# Designing a minibinder for 4-hydroxy-4-methyl-2-oxoglutarate aldolase

The target was 4-hydroxy-4-methyl-2-oxoglutarate aldolase from Gammaproteobacteria.

Target sequence: MTLHQLESTTSHLHLPAAATADICDANPAARVLLSWFRSFGGKSRCAGPVEIVSTLDDNSLVKAVLQEPGAGRVLLIDNQGSCTCAMLGGGLAQLAVDNGWAGVVVNGAVRDSAELKETPLAVFALATSPRRSINRSIGKRGLPVRVGSERITQDDFLVADADGVVVLASRAVMGELK

Starting binder: DEERILSLARRLYPMAQVFRLAGKKERKKFRETVQAFIDLIKSTDKPENFEADLAELERILEAIQ

Structure prediction before any mutation:
Amino acid sequence: MTLHQLESTTSHLHLPAAATADICDANPAARVLLSWFRSFGGKSRCAGPVEIVSTLDDNSLVKAVLQEPGAGRVLLIDNQGSCTCAMLGGGLAQLAVDNGWAGVVVNGAVRDSAELKETPLAVFALATSPRRSINRSIGKRGLPVRVGSERITQDDFLVADADGVVVLASRAVMGELK
Amino acid sequence: DEERILSLARRLYPMAQVFRLAGKKERKKFRETVQAFIDLIKSTDKPENFEADLAELERILEAIQ
Repeated sequence: MTLHQLESTTSHLHLPAAATADICDANPAARVLLSWFRSFGGKSRCAGPVEIVSTLDDNSLVKAVLQEPGAGRVLLIDNQGSCTCAMLGGGLAQLAVDNGWAGVVVNGAVRDSAELKETPLAVFALATSPRRSINRSIGKRGLPVRVGSERITQDDFLVADADGVVVLASRAVMGELK
Repeated sequence: DEERILSLARRLYPMAQVFRLAGKKERKKFRETVQAFIDLIKSTDKPENFEADLAELERILEAIQ
């Protein structure tokens, strides 16, 4: 099996339906993102490798990233907790579905909540806002962020369900597999 | 391409924590993927450059039945 084949196989592994509570019980190093995340999407859970966008009230980079093949990744949009405008609406949620993203977690607000509920995507956010974001190409991708007290990097794996959002680090959690 | 190999191996590590909670079919498929990655690393020109990553991958196989 070639490296390309392994990359593809890994991206398409069928992720298990493990609950965040069970993950926390089994993994003392699991990090719970202490924020008021609510489920807005048509799917109530997601799991996958994290992709990070950090910004403030500008979703230009969110759109660009969601146009890429998601390959089962979960997009974490860190809007620094600002809910003054929506970082994601129905159009971008459908784009995420079309491109194979497992879910979107927004440290900020979303809009089009009725449409999001009918979209087969896991969408977690703090609140809704009917206001559109600005479009000035502000933002960074792939850089570490903090949500609550927890630091998240591109090496992390995210699981979200009705009980919350949990992040697993690569090296620290691997040492506790017994 | 050593950097791609390292990046991929390190994405597998957190997945192991989720898959060890999974059903029998999911665990078997994950173990097959990990084994295929171990075999790829051992077939490279310089497998000694991945000694720590190989040890961790083998440990994953032992931990996930």

All structures and binding changes here were predicted by a computational model, and none was measured.

## Step 1: F19->D

The swap F19->D, in the binder's first helix, reduced predicted binding. It replaced a large aromatic ring with a short, negatively charged side chain. Neither version could be placed reliably on the target, so no contact explained the loss. The starting design remained the current lead.

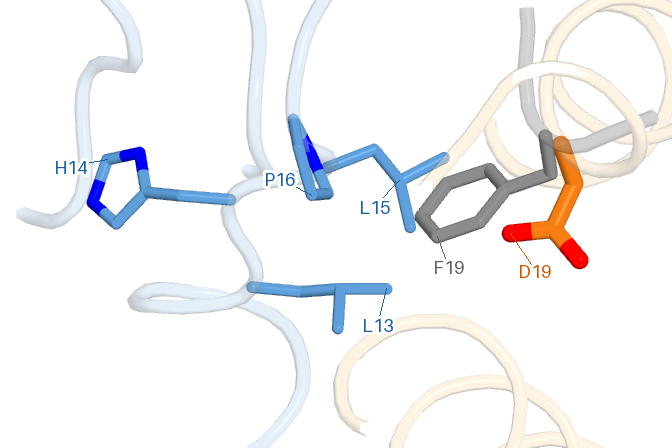
F19->D near target L13, H14, L15 and P16, with the old side chain gray, the new one orange and target residues blue. In every panel, a dashed line is a polar contact in that particular model; the text goes by what most predictions agree on, which may be fewer bonds.

## Step 2: R11->F and E56->K

With R11->F and E56->K together, predicted binding was essentially unchanged. The variant did take a definable position, with its new helix 1 phenylalanine against target P49, D155 and F157. Binder K56, in helix 3, found no lasting partner. The ring's contacts brought no net gain, and neither swap was kept.

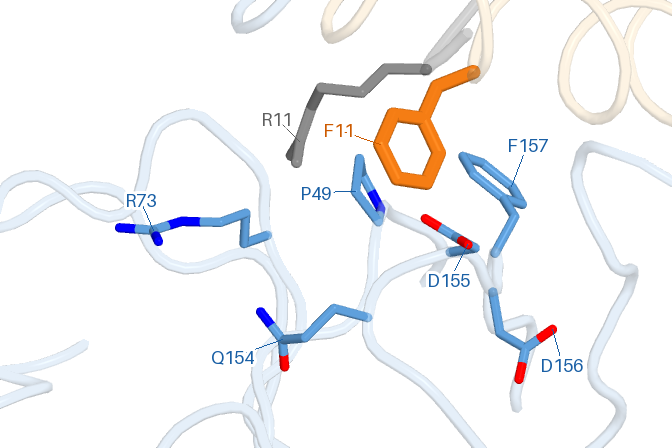
R11->F near target P49, D155 and F157.

## Step 3: R4->H and E26->T

Pairing R4->H in helix 1 with E26->T in helix 2 reduced predicted binding. Both swaps shortened a charged side chain and left it largely or wholly neutral. The binder's placement was uncertain before and after, leaving the cause unknown.

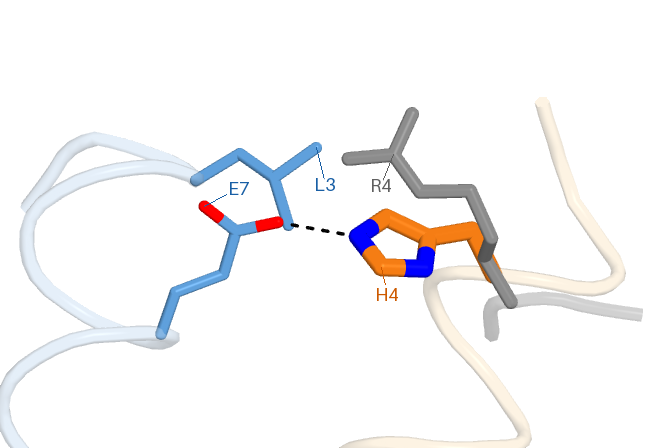
R4->H near target L3 and E7, with the old binder laid onto the new pose.

## Step 4: S7->R and Y13->M

Predicted binding improved with S7->R and Y13->M, both in helix 1, and this design became the current lead. The binder now had a credible position on the target, yet its R7 made no consistent contact and its M13 only grazed target S170 and R171. The benefit may have been indirect, and neither swap could be credited alone.

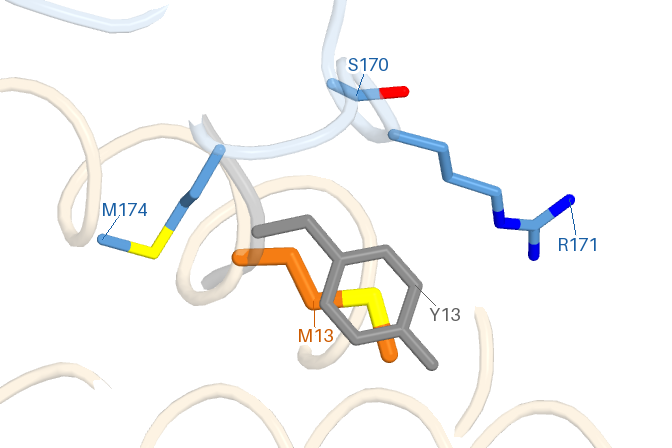
Y13->M near target S170, R171 and M174.

## Step 5: R11->K and L12->I

The helix 1 swaps R11->K and L12->I reduced predicted binding. In the current lead, binder R11 lay against target T10 and P49, and binder L12 also touched T10. The variant lost its reliable placement. These replacements preserved charge and hydrophobicity, suggesting that side-chain shape mattered at one or both positions.

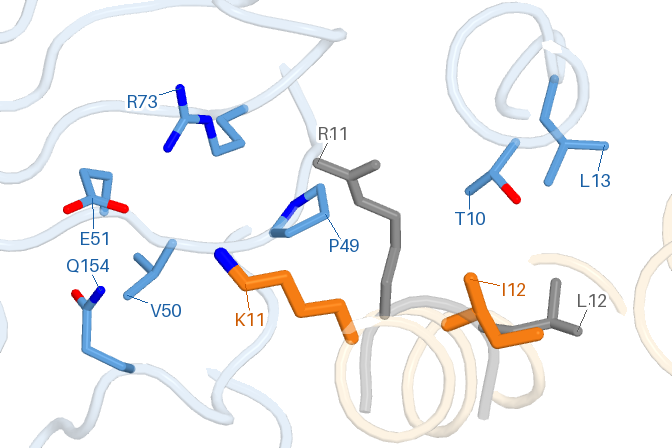
R11->K and L12->I near target T10, L13 and P49.

## Step 6: L12->Y and R20->K

Predicted binding was reduced by L12->Y with R20->K, and the binder's position again became uncertain. Binder R20, on helix 1, had hydrogen-bonded to target N27 and the backbone of A26 while resting against A26 and L177. Lysine has less reach and fewer hydrogen-bonding options, but a bulky tyrosine beside target T10 could also have been responsible.

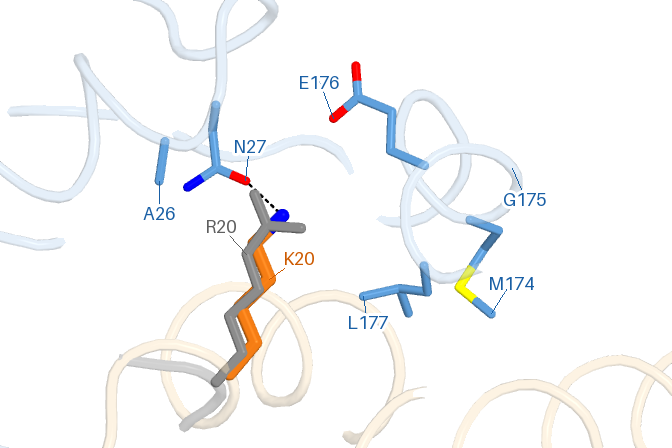
R20->K near target A26, N27 and L177.

## Step 7: R11->L

On its own, R11->L reduced predicted binding. Leucine kept arginine's contacts with target T10 and P49 and added F157. Elsewhere, binder M15 reached target L13, but binder R10 lost its salt bridge to target D155 and binder L40 left target T2. Those losses may have outweighed the extra packing. As in step 2, a hydrophobic residue here offered no evident advantage.

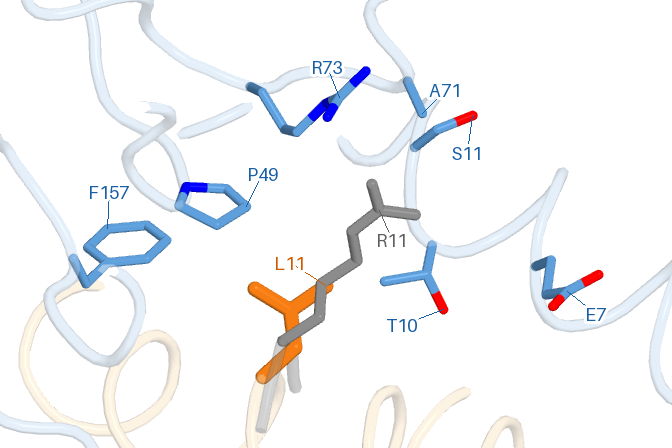
R11->L near target T10, P49 and F157.

## Step 8: I5->V and L40->T

Combining I5->V with L40->T reduced predicted binding. The helix 1 valine kept target L3 and added L6, while the helix 2 threonine touched L6 instead of T2 and L3. Binder R4 lost its salt bridge to target E7, binder L8 left target L6 and T10, and binder R11 approached the like-charged target R73. The smaller side chains may have unsettled the fit along the target's N-terminal helix.

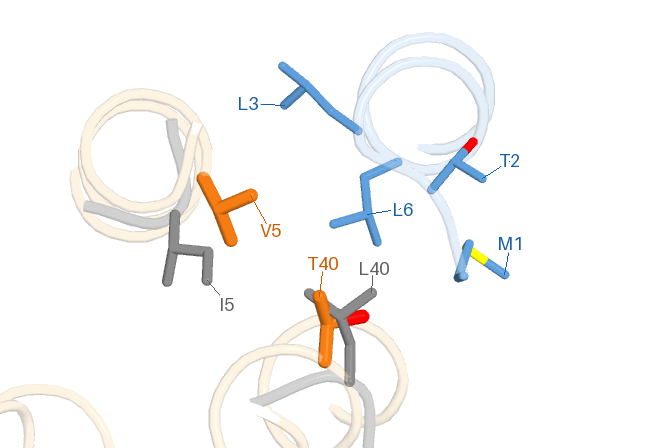
L40->T and I5->V near target T2, L3 and L6.

## Step 9: A22->G

A22->G greatly improved predicted binding and gave the new current lead. Alanine, in the loop after the binder's first helix, had pressed against target P16. Glycine only brushed that proline, and binder E26 now packed against it. Removing the methyl group plausibly made room for a better fit, or let the loop adopt a turn that suits glycine.

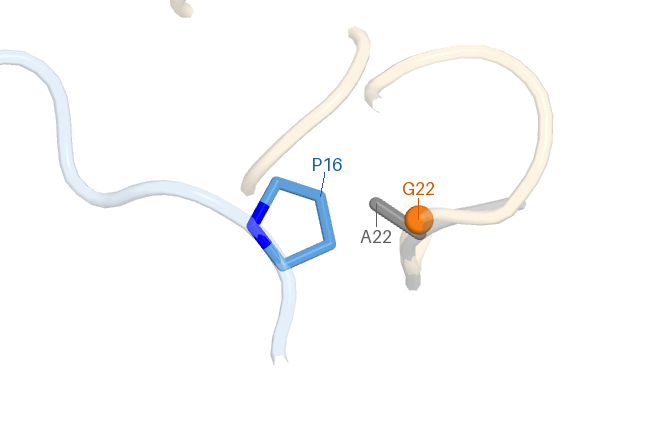
A22->G beside target P16.

## Step 10: E56->L

E56->L left predicted binding about unchanged and was not kept. Both glutamate and leucine rested on target M174 from helix 3. Binder R11 gained contacts with target T10 and S11, while binder Q17 lost target N27. The position seemed tolerant, with little reward for a more hydrophobic side chain.

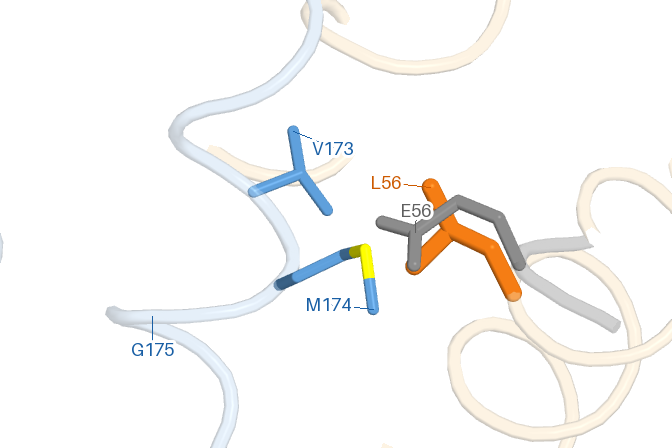
E56->L near target V173, M174 and G175.

## Step 11: P14->K and A36->H

Predicted binding was reduced when P14->K accompanied A36->H. The helix 1 proline had sat against target F157 and S170. Lysine kept both and hydrogen-bonded to the backbone of target D155, while the helix 2 histidine firmed up a faint contact with target M1. However, binder F19 lost target L15, and binder D53 lost its salt bridge to target R171. Proline's effect on helix shape may have mattered, though the histidine could not be excluded.

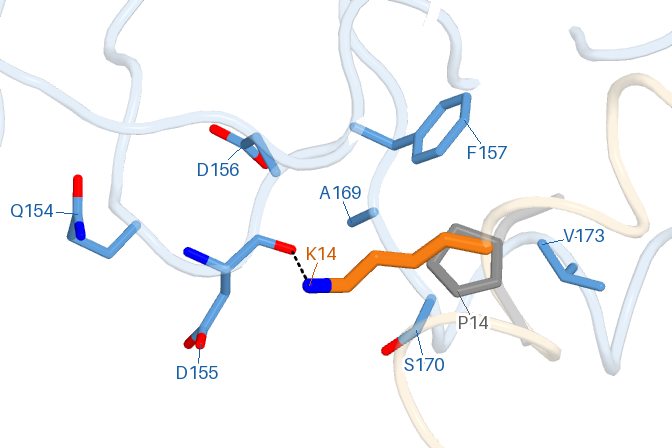
P14->K near target D155, F157 and S170.

## Step 12: Q17->K

Q17->K sharply reduced predicted binding. On helix 1, lysine retained glutamine's contacts with target N27 and L168, added V173 and formed a salt bridge with target E176. Meanwhile, binder R10 lost target D155, and the bridge from binder D53 to target R171 broke. A long, charged side chain may have been costly in this partly hydrophobic spot, even with an acidic partner nearby.

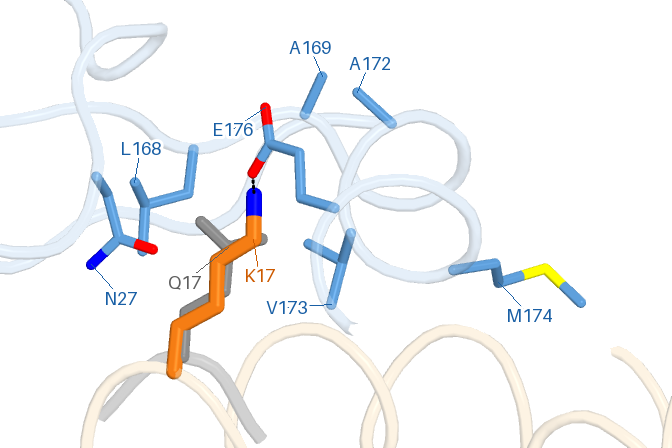
Q17->K near target N27, L168, V173 and E176.

## Step 13: Q17->T and L40->F

Together, Q17->T and L40->F improved predicted binding, and both were carried into the current lead. Threonine gave up target L168 but packed against I23 and hydrogen-bonded to N27, a pairing suited to its methyl and hydroxyl groups. Phenylalanine covered the same target T2, L3 and L6 as leucine, with a broader surface. Binder P14 also gained target L168 and A169, and binder M13 settled against target S170. Either swap, or both, could have driven the gain.

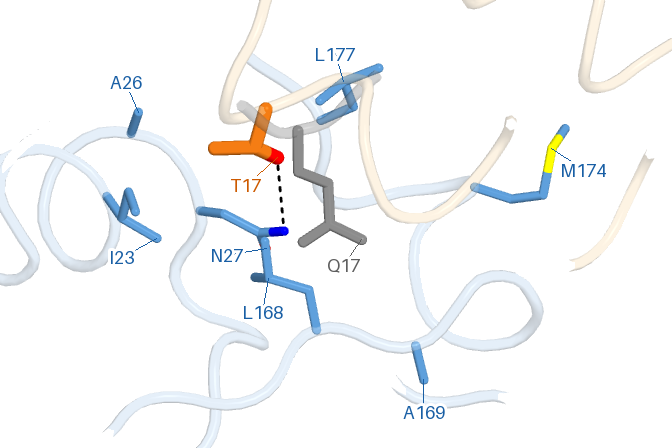
Q17->T near target I23, N27 and L168.

## Step 14: F19->M and R59->A

A large reduction in predicted binding followed F19->M with R59->A. Binder F19 had spanned the target loop from L13 through P16, and methionine missed H14. In helix 3, alanine scarcely reached target M174, where arginine had packed. Binder M13 and P14 also lost the contacts gained in step 13. Both swaps thinned the packing, so either may have contributed.

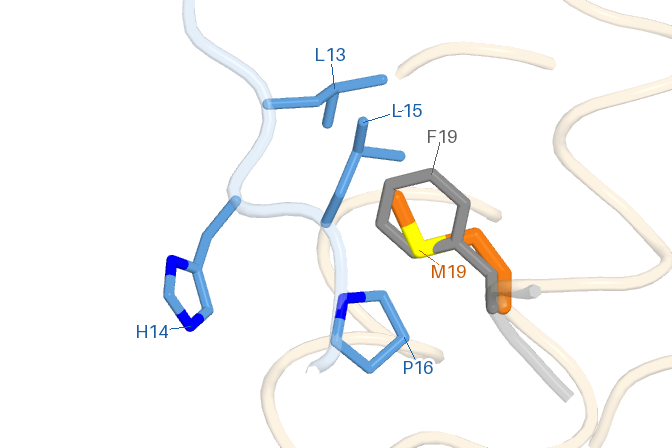
F19->M beside target L13, H14, L15 and P16.

## Step 15: P14->Q and K42->R

P14->Q and K42->R reduced predicted binding. Glutamine hydrogen-bonded to the backbone of target D155 and kept F157, A169 and S170, but lost L168. Binder M13 also slipped off target S170. Position 42, in helix 2, had no consistent target contact with either residue, making the loss of proline the likelier cause. As in step 11, a new hydrogen bond came without an overall gain.

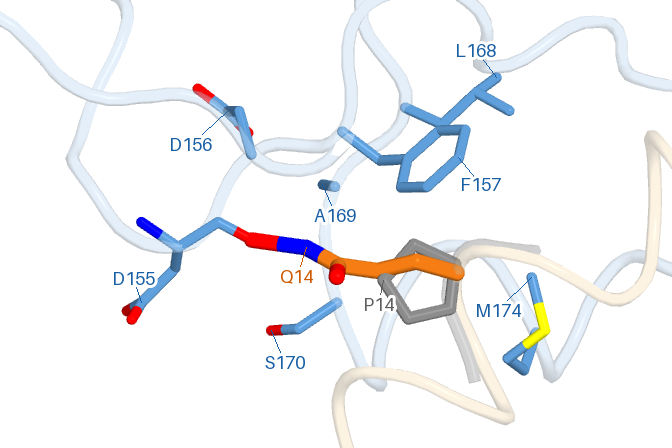
P14->Q near target D155, F157, L168 and S170.

## Step 16: I5->V and F19->L

Predicted binding was greatly reduced by I5->V with F19->L. Binder I5 had touched target L3, and binder F19 had covered target L13 through P16, but the variant could not be placed with confidence. Aspartate, methionine and leucine at position 19 had now all appeared in poorer designs, suggesting that the aromatic ring mattered. Valine at position 5 had also featured in step 8's loss, so it remained a suspect.

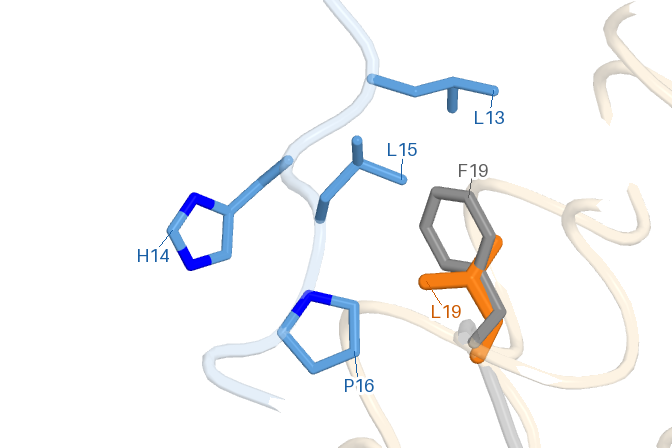
F19->L near target L13, H14, L15 and P16.

## Step 17: K29->I

The helix 2 swap K29->I reduced predicted binding. Lysine had lightly touched target T9 and L13, and isoleucine only skimmed L13. Nearby, binder E26 lost its hydrogen bond to target H14, and binder T33 left target T9. The branched side chain may have disturbed how helix 2 presented these neighbors.

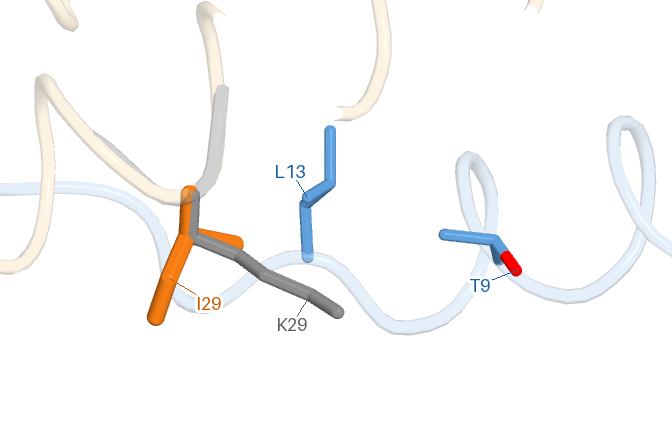
K29->I near target T9 and L13.

## The final design

The design from step 13 was the best overall, carrying S7->R, Y13->M, Q17->T, A22->G and L40->F. Its interface was confidently modelled, and predicted binding was greatly improved over the start.

Final binder: DEERILRLARRLMPMATVFRLGGKKERKKFRETVQAFIDFIKSTDKPENFEADLAELERILEAIQ

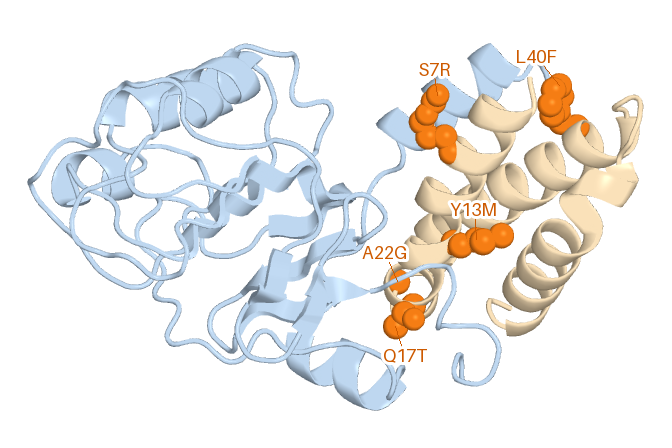
The whole final complex, with the target pale blue, the binder pale orange and side chains that differ from the start as orange spheres.

## What this target wants from a binder

The predictions favor an interface carried mainly by helix 1. Its nonpolar anchors were an aromatic F19 across the target's L13 to P16 loop and a compact P14 against target F157 and L168 to S170. Small, polar T17 suited target I23 and N27, while binder R11 and R20 hydrogen-bonded to the target backbone at A71 and A26, respectively.

Along the target's N-terminal stretch, the predictions favor substantial hydrophobic side chains at binder positions 5, 8, 12, 37 and 40, with R4 pairing with target E7. Near target P16 and H14, they favor glycine at binder position 22, with E26 free to pack and hydrogen-bond.

The clearest swaps to avoid, each tested alone, were Q17->K, R11->L and K29->I. Replacing binder F19 or P14, or shrinking I5 or residue 40, also looked unfavorable, though that evidence came mostly from paired swaps. Extra contacts at a swapped position often came with losses elsewhere, so the predictions favor side chains that preserve the fit of the whole interface.